Interviewer: What surface does this minibinder cover on N-acetylglutamate synthase from Pseudomonadota?

The target sequence is: MNLNLNNKKFVNAKNTSNGEVSHETVFNYYQVGECIEATYSGGSITNGHLLGFMTSEKTFTMAYHHINQMNELRIGECNTEIEIQANGKIKLIENWQWRNGDCSTGESILIEI

The starting binder, 71 residues long, is: SSESPEDLIRANAFKGLFRQFLRMAKRKGLDIGEFAEIIFEALRDVFPSEEKADQLVDSLREILEDVEAEN

Predicted starting complex, target first:
């Protein structure tokens, strides 16, 4: 309720080595009520899209899918914690898992730009 | 009504982006039918309401069928 991701942009600051999102990937977030959506691209990501829902005042879960530069489709889920940094910018702490391929898991950090 | 105006705006935007995504995947030679089913399962996992998840997935399945029929 106090947090609103609508019209905010993020970049990846950190990701585990098995992830395809990198510092070159830009996320464009939208939010209406508890419903969250984003698009992303850049680096290894040709086109990506997600839909998610708030699970608490500062957490949401989302489903994502993207096509990478090798024309592979990746599908996964992510649990995200929303943190307000000292400068007022938002930090997203992501715990993701793929639902296809090797079904690997990982962690990433996005920062608002 | 049973839906807020904000829910309708997000649902329509997501559907349009999903259609474009499937068209891109199909042009790249990906099996969009197989992958869409995995996407539908992931969406059901994250939705807070089984009824609303069913409504969205039904709409997305219609989009899948439309894209599969395109040349």
């Amino acid at each position: 309720m106090n947090l609103n991701l609508n019209n905010k942009k993020f970049v990846n600051a950190k990701n585990t080595s098995n992830g395809e999102v990198s510092h070159e990937t830009v996320f464009n977030y939208y939010q209406v009520g508890e419903c969250i959506e984003a698009t992303y691209s850049g680096g290894s990501i040709t086109n990506g899209h997600l839909l998610g829902f708030m699970t608490s005042e500062k957490t949401f879960t989302m489903a994502y899918h993207h096509i990478n530069q090798m024309n592979e489709l990746r599908i996964g889920e992510c649990n995200t914690e929303i943190e307000i940094q000292a400068n007022g910018k938002i930090k997203l702490i992501e715990n993701w898992q793929w639902r296809n391929g090797d079904c690997s898991t990982g962690e990433s950090i996005l920062i608002e730009i | 009504s049973s839906e807020s105006p904000e829910d309708l705006i997000r649902a329509n935007a997501f559907k349009g982006l999903f259609r474009q995504f499937l068209r891109m995947a199909k042009r790249k030679g990906l099996d969009i039918g197989e992958f869409a089913e995995i996407i539908f399962e992931a969406l059901r996992d994250v939705f807070p309401s089984e009824e609303k998840a069913d409504q969205l997935v039904d709409s997305l399945r219609e989009i899948l069928e439309d894209v599969e029929a395109e040349n």

Designer: Mostly a face of beta strands. The binder's first helix runs from target V32 and E37 past H49 to I67, and its second lies over I75, A63 and E77. All structures and outcomes here are computed predictions, with no binding measurements behind them.

Interviewer: Binder V46 rests against target T61, M62, A63 and E77. Is V46M worth making?

Designer: Probably not; binding is predicted to fall sharply. Methionine reaches toward target L51, G52 and F53, while binder positions 42, 45 and 46 lose target E77. The longer side chain may displace this end of the helix.

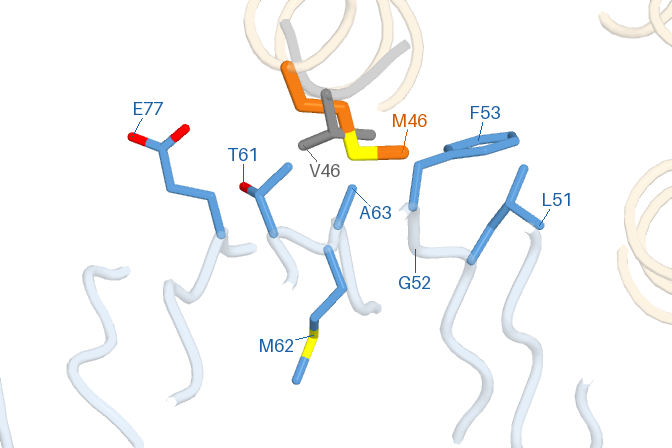
V46M near target L51, F53 and E77, with the old side chain gray, the new one orange and target residues blue. In every panel, a dashed line is a polar contact in that particular model; the text follows the consensus of the predictions, so the two can differ.

Interviewer: Binder F21 touches target N47, H65, H66, I67 and L73, and binder I39 touches H65 and I75. True or false: F21L with I39T would cost binding.

Designer: True, the predicted loss is large. Leucine keeps only target H65 and I67, and threonine hardly reaches its neighbours. Both probably underfill this patch, though their effects can't be separated.

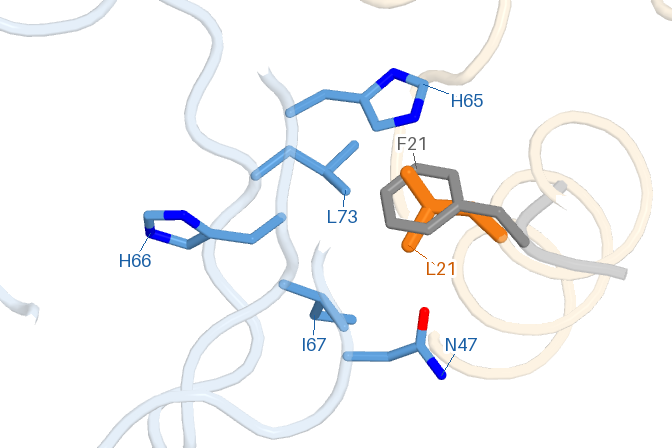
F21L among target N47, H65, I67 and L73.

Interviewer: At those same F21 and V46 sites, would swapping the running best for an F21Q, V46W candidate improve it?

Designer: No, a major setback is predicted. The binder has no reliable placement, so its contacts can't explain why.

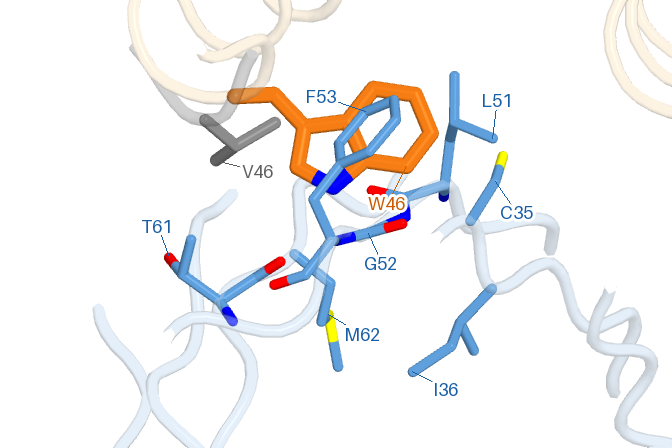
V46W, laid onto the earlier design's pose, near target L51, F53 and M62.

Interviewer: F21Y alone adds a hydroxyl to the ring beside target H65 and L73. Is it a gain-of-affinity mutation?

Designer: No, computed affinity drops steeply. Tyrosine picks up target H49 but leaves N47 and L73. The site may be unable to house the hydroxyl without shifting the ring.

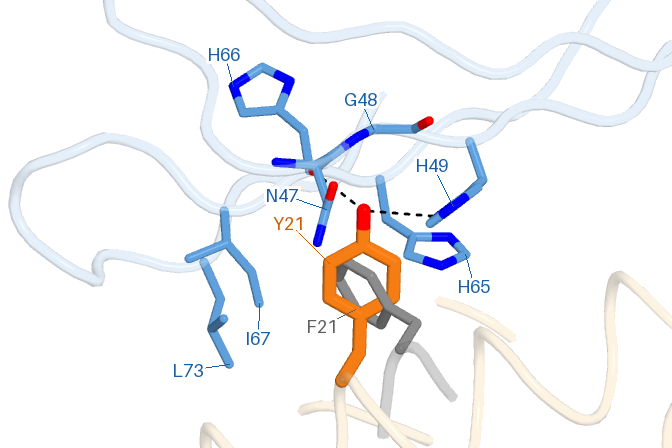
F21Y beside target N47, H49, H65 and L73.

Interviewer: Binder F35 lies against target L73 and I75. Is F35P worth a try?

Designer: Probably, yes. A gain in binding is predicted, and this becomes the running best. Proline keeps only target L73, while binder L30 shifts from L73 to N71. A compact, rigid residue early in the second helix may help the neighbouring loop settle.

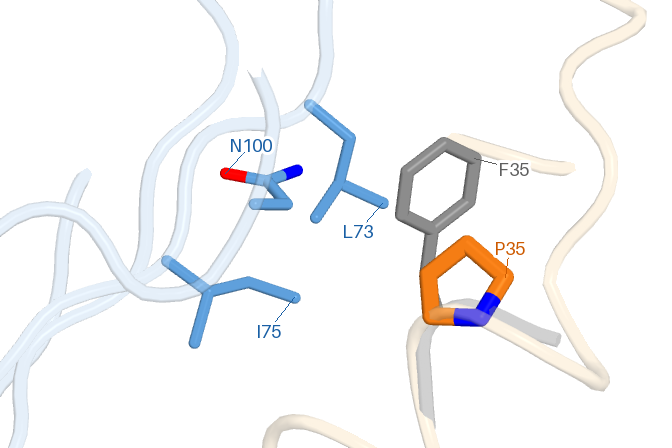
F35P near target L73, I75 and N100.

Interviewer: Binder K28 touches target I67 and hydrogen-bonds to N71, I39 meets target H65 and I75, and P48 meets target F53. True or false: K28V, I39T and P48V together would weaken binding.

Designer: True, predicted binding falls heavily. V28 touches target N71 without the hydrogen bond, binder T39 only grazes its partners, and V48 finds no lasting contact. Any of these losses could contribute.

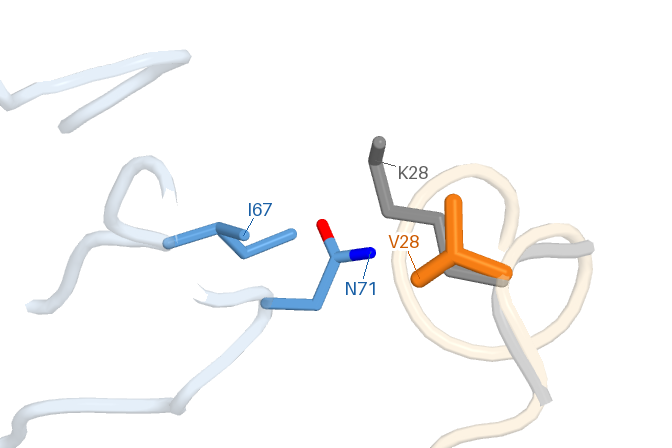
K28V beside target I67 and N71.

Interviewer: Binder L17 leans on target H49, and L56, in the third helix, brushes target L51. Would L17R with L56K improve on the running best?

Designer: No, it's predicted to be a lateral change. Arginine keeps target H49, adds T39 and forms a salt bridge with E37, while lysine makes no stable contact. The cost of taking charges out of water may offset the bridge.

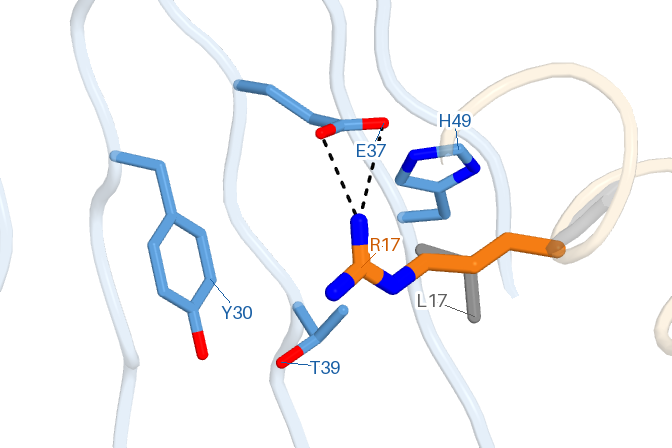
L17R near target E37, T39 and H49.

Interviewer: Binder D7, in the first helix, has no consistent target partner. Does D7T raise affinity?

Designer: No, modelled affinity is essentially unchanged. Threonine also stays unengaged, which is probably why.

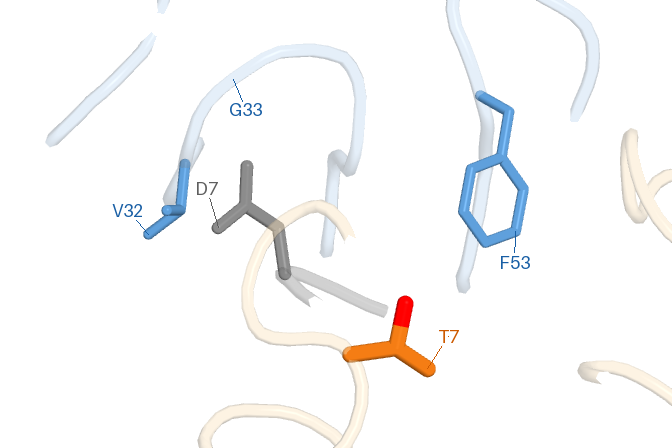
D7T with target V32, G33 and F53.

Interviewer: Binder L17 touches target H49, K28 meets target I67 and N71, and F47 covers target L51 and F53. Are L17N, K28R and F47T worth combining?

Designer: Probably, yes. Binding is predicted to improve, and all three carry forward. Asparagine keeps target H49 and hydrogen-bonds to E37. Arginine retains lysine's contacts and adds a backbone hydrogen bond with target N71, while threonine keeps only F53. The added polar bonds may help, but no mutation can take sole credit.

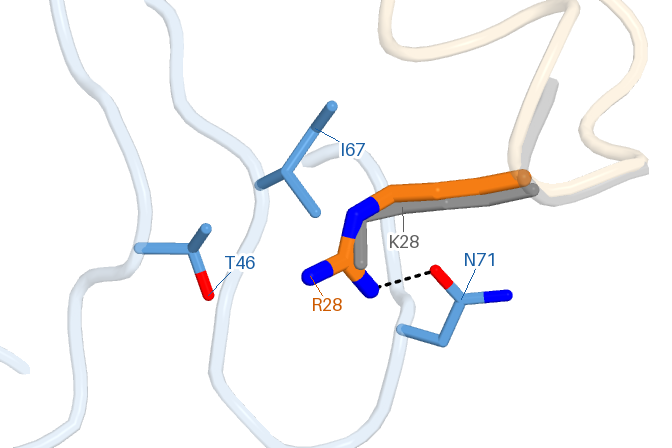
K28R beside target T46, I67 and N71.

Interviewer: Binder F21 now sits on target H65, H66, I67 and L73. Binder A25 skims I67 and L73, and L56 skims target L51. True or false: F21T, A25Y and L56I would cost binding.

Designer: True, a loss is predicted. Threonine touches target H65 and hydrogen-bonds to N47, tyrosine lies on I67 and L73 and bonds to the latter's backbone, and isoleucine meets L51 and F53. These additions may not repay the loss of the phenyl ring.

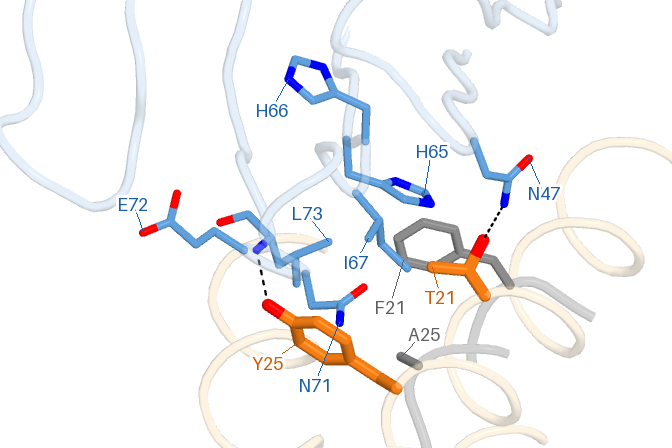
F21T and A25Y near target N47, H65, I67 and L73.

Interviewer: Binder D7 now grazes target C35, A42 touches target E77, and T47 touches target F53. Would a D7E, A42V, T47A candidate be an upgrade?

Designer: No, a sideways move is expected. Glutamate reaches target V32 and valine adds A63 and R99, but alanine nearly lets go of F53, and binder N17 loses its hydrogen bond. Gains and losses may cancel.

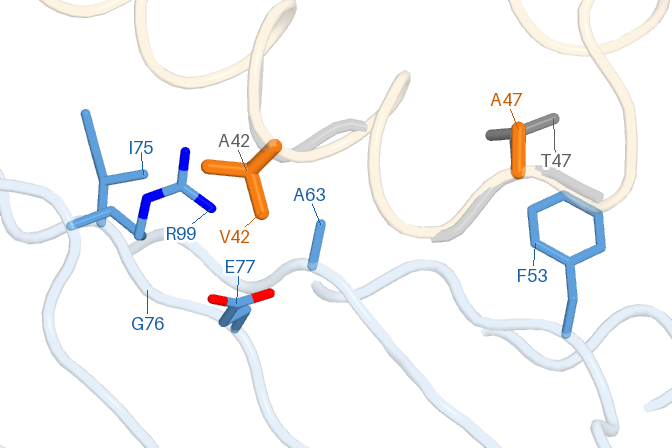
A42V and T47A near target F53, A63, E77 and R99.

Interviewer: Binder P35 contacts target L73, and P48 contacts target F53. Do P35W and P48W increase affinity?

Designer: No, they greatly reduce predicted affinity. W35 adds target I75 and N100 and W48 keeps F53, while binder L30 loses target N71. Added bulk or the loss of proline's backbone constraint could be responsible.

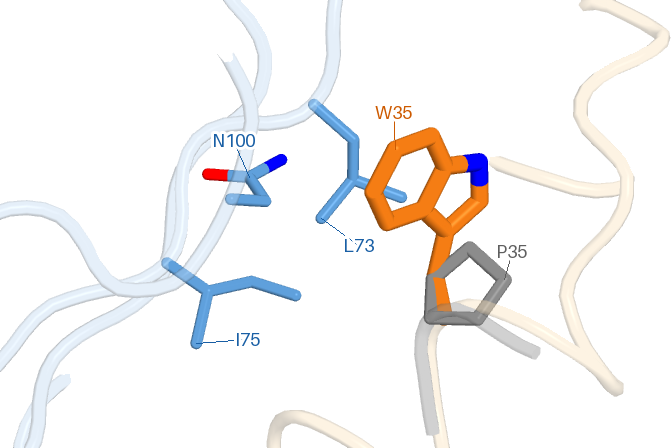
P35W beside target L73, I75 and N100.

Interviewer: Binder R10 spans target Y30, Q31, V32 and C35 and forms a salt bridge with E37. Is R10E worth it?

Designer: Not for binding; no real change is expected. Glutamate loses those contacts, and binder N17's bond to target E37 goes too. The contacts don't explain this tolerance.

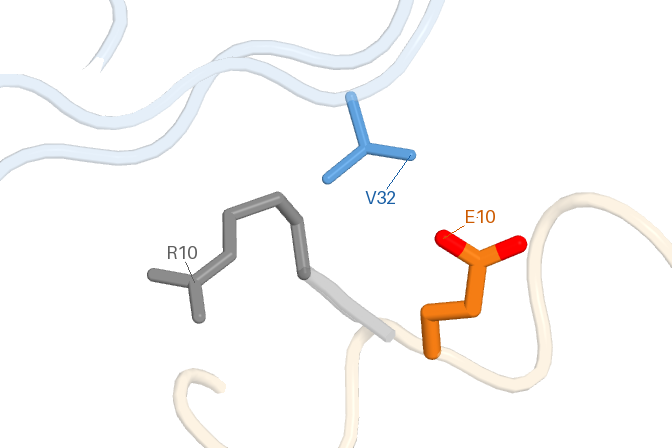
R10E near target V32, with the old binder laid onto the new pose.

Interviewer: Binder P35 touches target L73, and A42 touches target E77. True or false: P35M with A42N would sacrifice some binding.

Designer: True, modelled binding weakens. Methionine keeps target L73, while asparagine touches I75 and hydrogen-bonds to the backbone of Y64 and G76. Burying an amide or giving up proline may cost more than those bonds return.

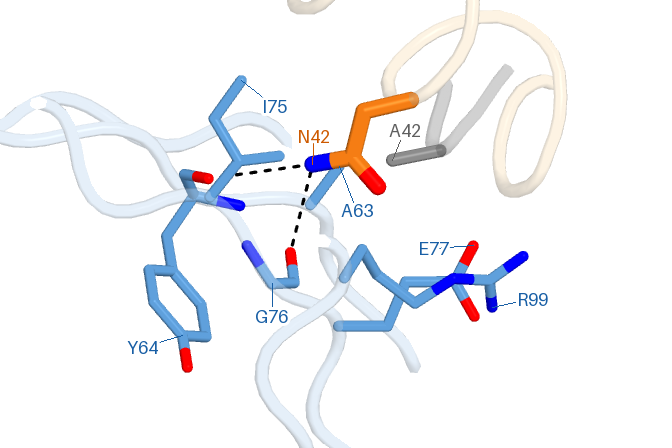
A42N near target Y64, I75, G76 and E77.

Interviewer: Binder I38 rests on target I75 and R99, and L43 on target L51 and A63. Would switching to I38W with L43M improve things?

Designer: No, a setback is predicted. Tryptophan keeps only target I75, and methionine just brushes A63 and H65. The original branched side chains seem to fit these strands more closely.

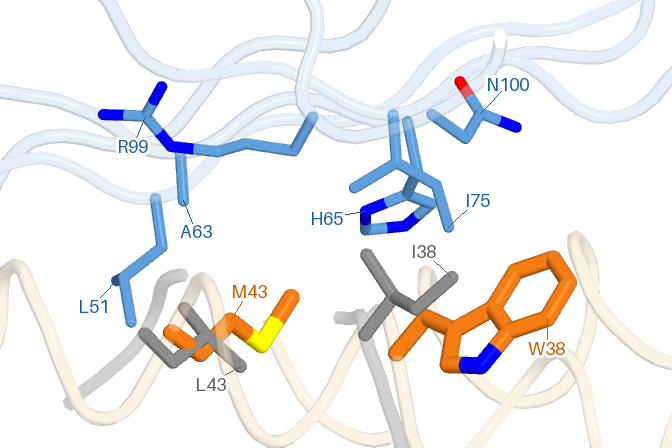
I38W and L43M near target L51, A63, I75 and R99.

Interviewer: Binder E3, in the opening loop, has no regular contact, and A11 scarcely reaches target C35. Is E3F with A11V a gain-of-affinity pair?

Designer: Yes, predicted affinity improves, and both join the running best. Phenylalanine settles against target F53, while valine still only grazes C35. Aromatic packing is a plausible reason, though neither mutation appears alone.

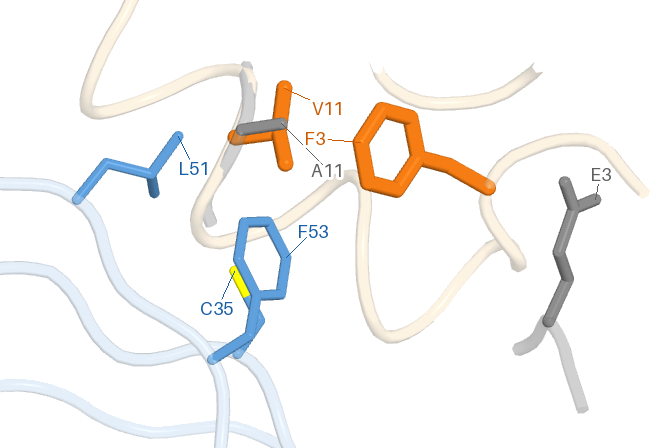
A11V and E3F with target C35, L51 and F53.

Interviewer: Binder R10 still spans target Y30, Q31, V32 and C35 and pairs with E37. Is R10Q worthwhile?

Designer: Not for binding, which is expected to hold steady. Glutamine loses target E37 and keeps the rest. Together with R10E, this suggests the salt bridge is dispensable.

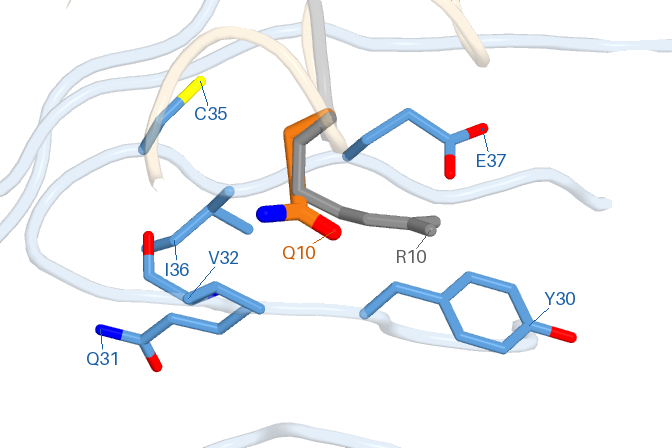
R10Q near target Y30, V32, C35 and E37.

Interviewer: Binder R28 touches target I67 and hydrogen-bonds to N71, while A42 meets target E77. True or false: R28Q with A42F would cost binding.

Designer: True, computed binding declines. Glutamine keeps the backbone bond with target N71 but loses the other bond and I67. Phenylalanine touches target E77 and R99, while binder I38 loses R99. Shorter reach at 28 or crowding at 42 may be the cause.

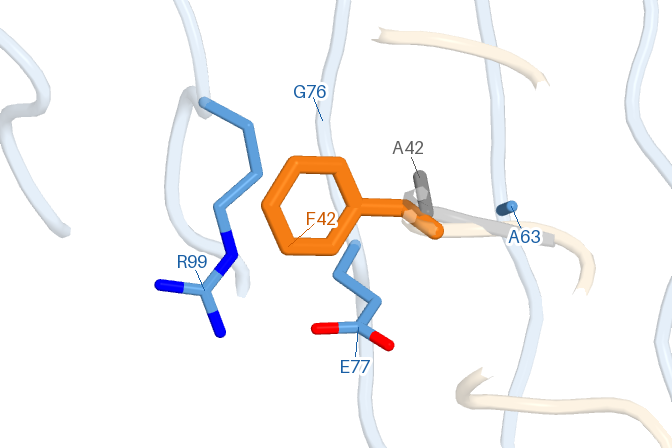
A42F beside target A63, E77 and R99.

Interviewer: Which candidate comes out best overall?

Designer: The one carrying E3F, A11V, L17N, K28R, F35P and F47T, which is predicted to bind far better than the start.

Its sequence is: SSFSPEDLIRVNAFKGNFRQFLRMAKRRGLDIGEPAEIIFEALRDVTPSEEKADQLVDSLREILEDVEAEN

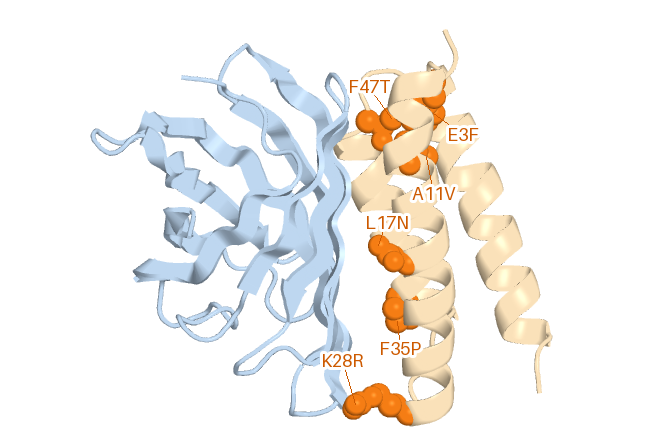
The whole final complex, with the target pale blue, the binder pale orange and side chains that differ from the start as orange spheres.

Interviewer: So what does this target want from a binder?

Designer: The predictions favor closely fitted hydrophobic side chains across its strands. Single mutations make the clearest case, supporting phenylalanine at binder position 21 against target H65, I67 and L73, valine at 46 against target T61 and M62, and proline at 35 beside target L73.

Combined mutations give less certain support to branched aliphatic residues at binder 38, 39 and 43, a small nonpolar one at 42 and proline at 48. Toward the edges, the favored combinations place arginine at 28 by target N71, asparagine at 17 by target E37 and phenylalanine at 3 by target F53. Binder positions 7 and 10 tolerate the replacements tried.

The predictions argue against shrinking F21 or making it more polar, enlarging V46, and putting bulky rings at 35, 38 or 42. Extra contacts do not reliably compensate for disturbing that central fit.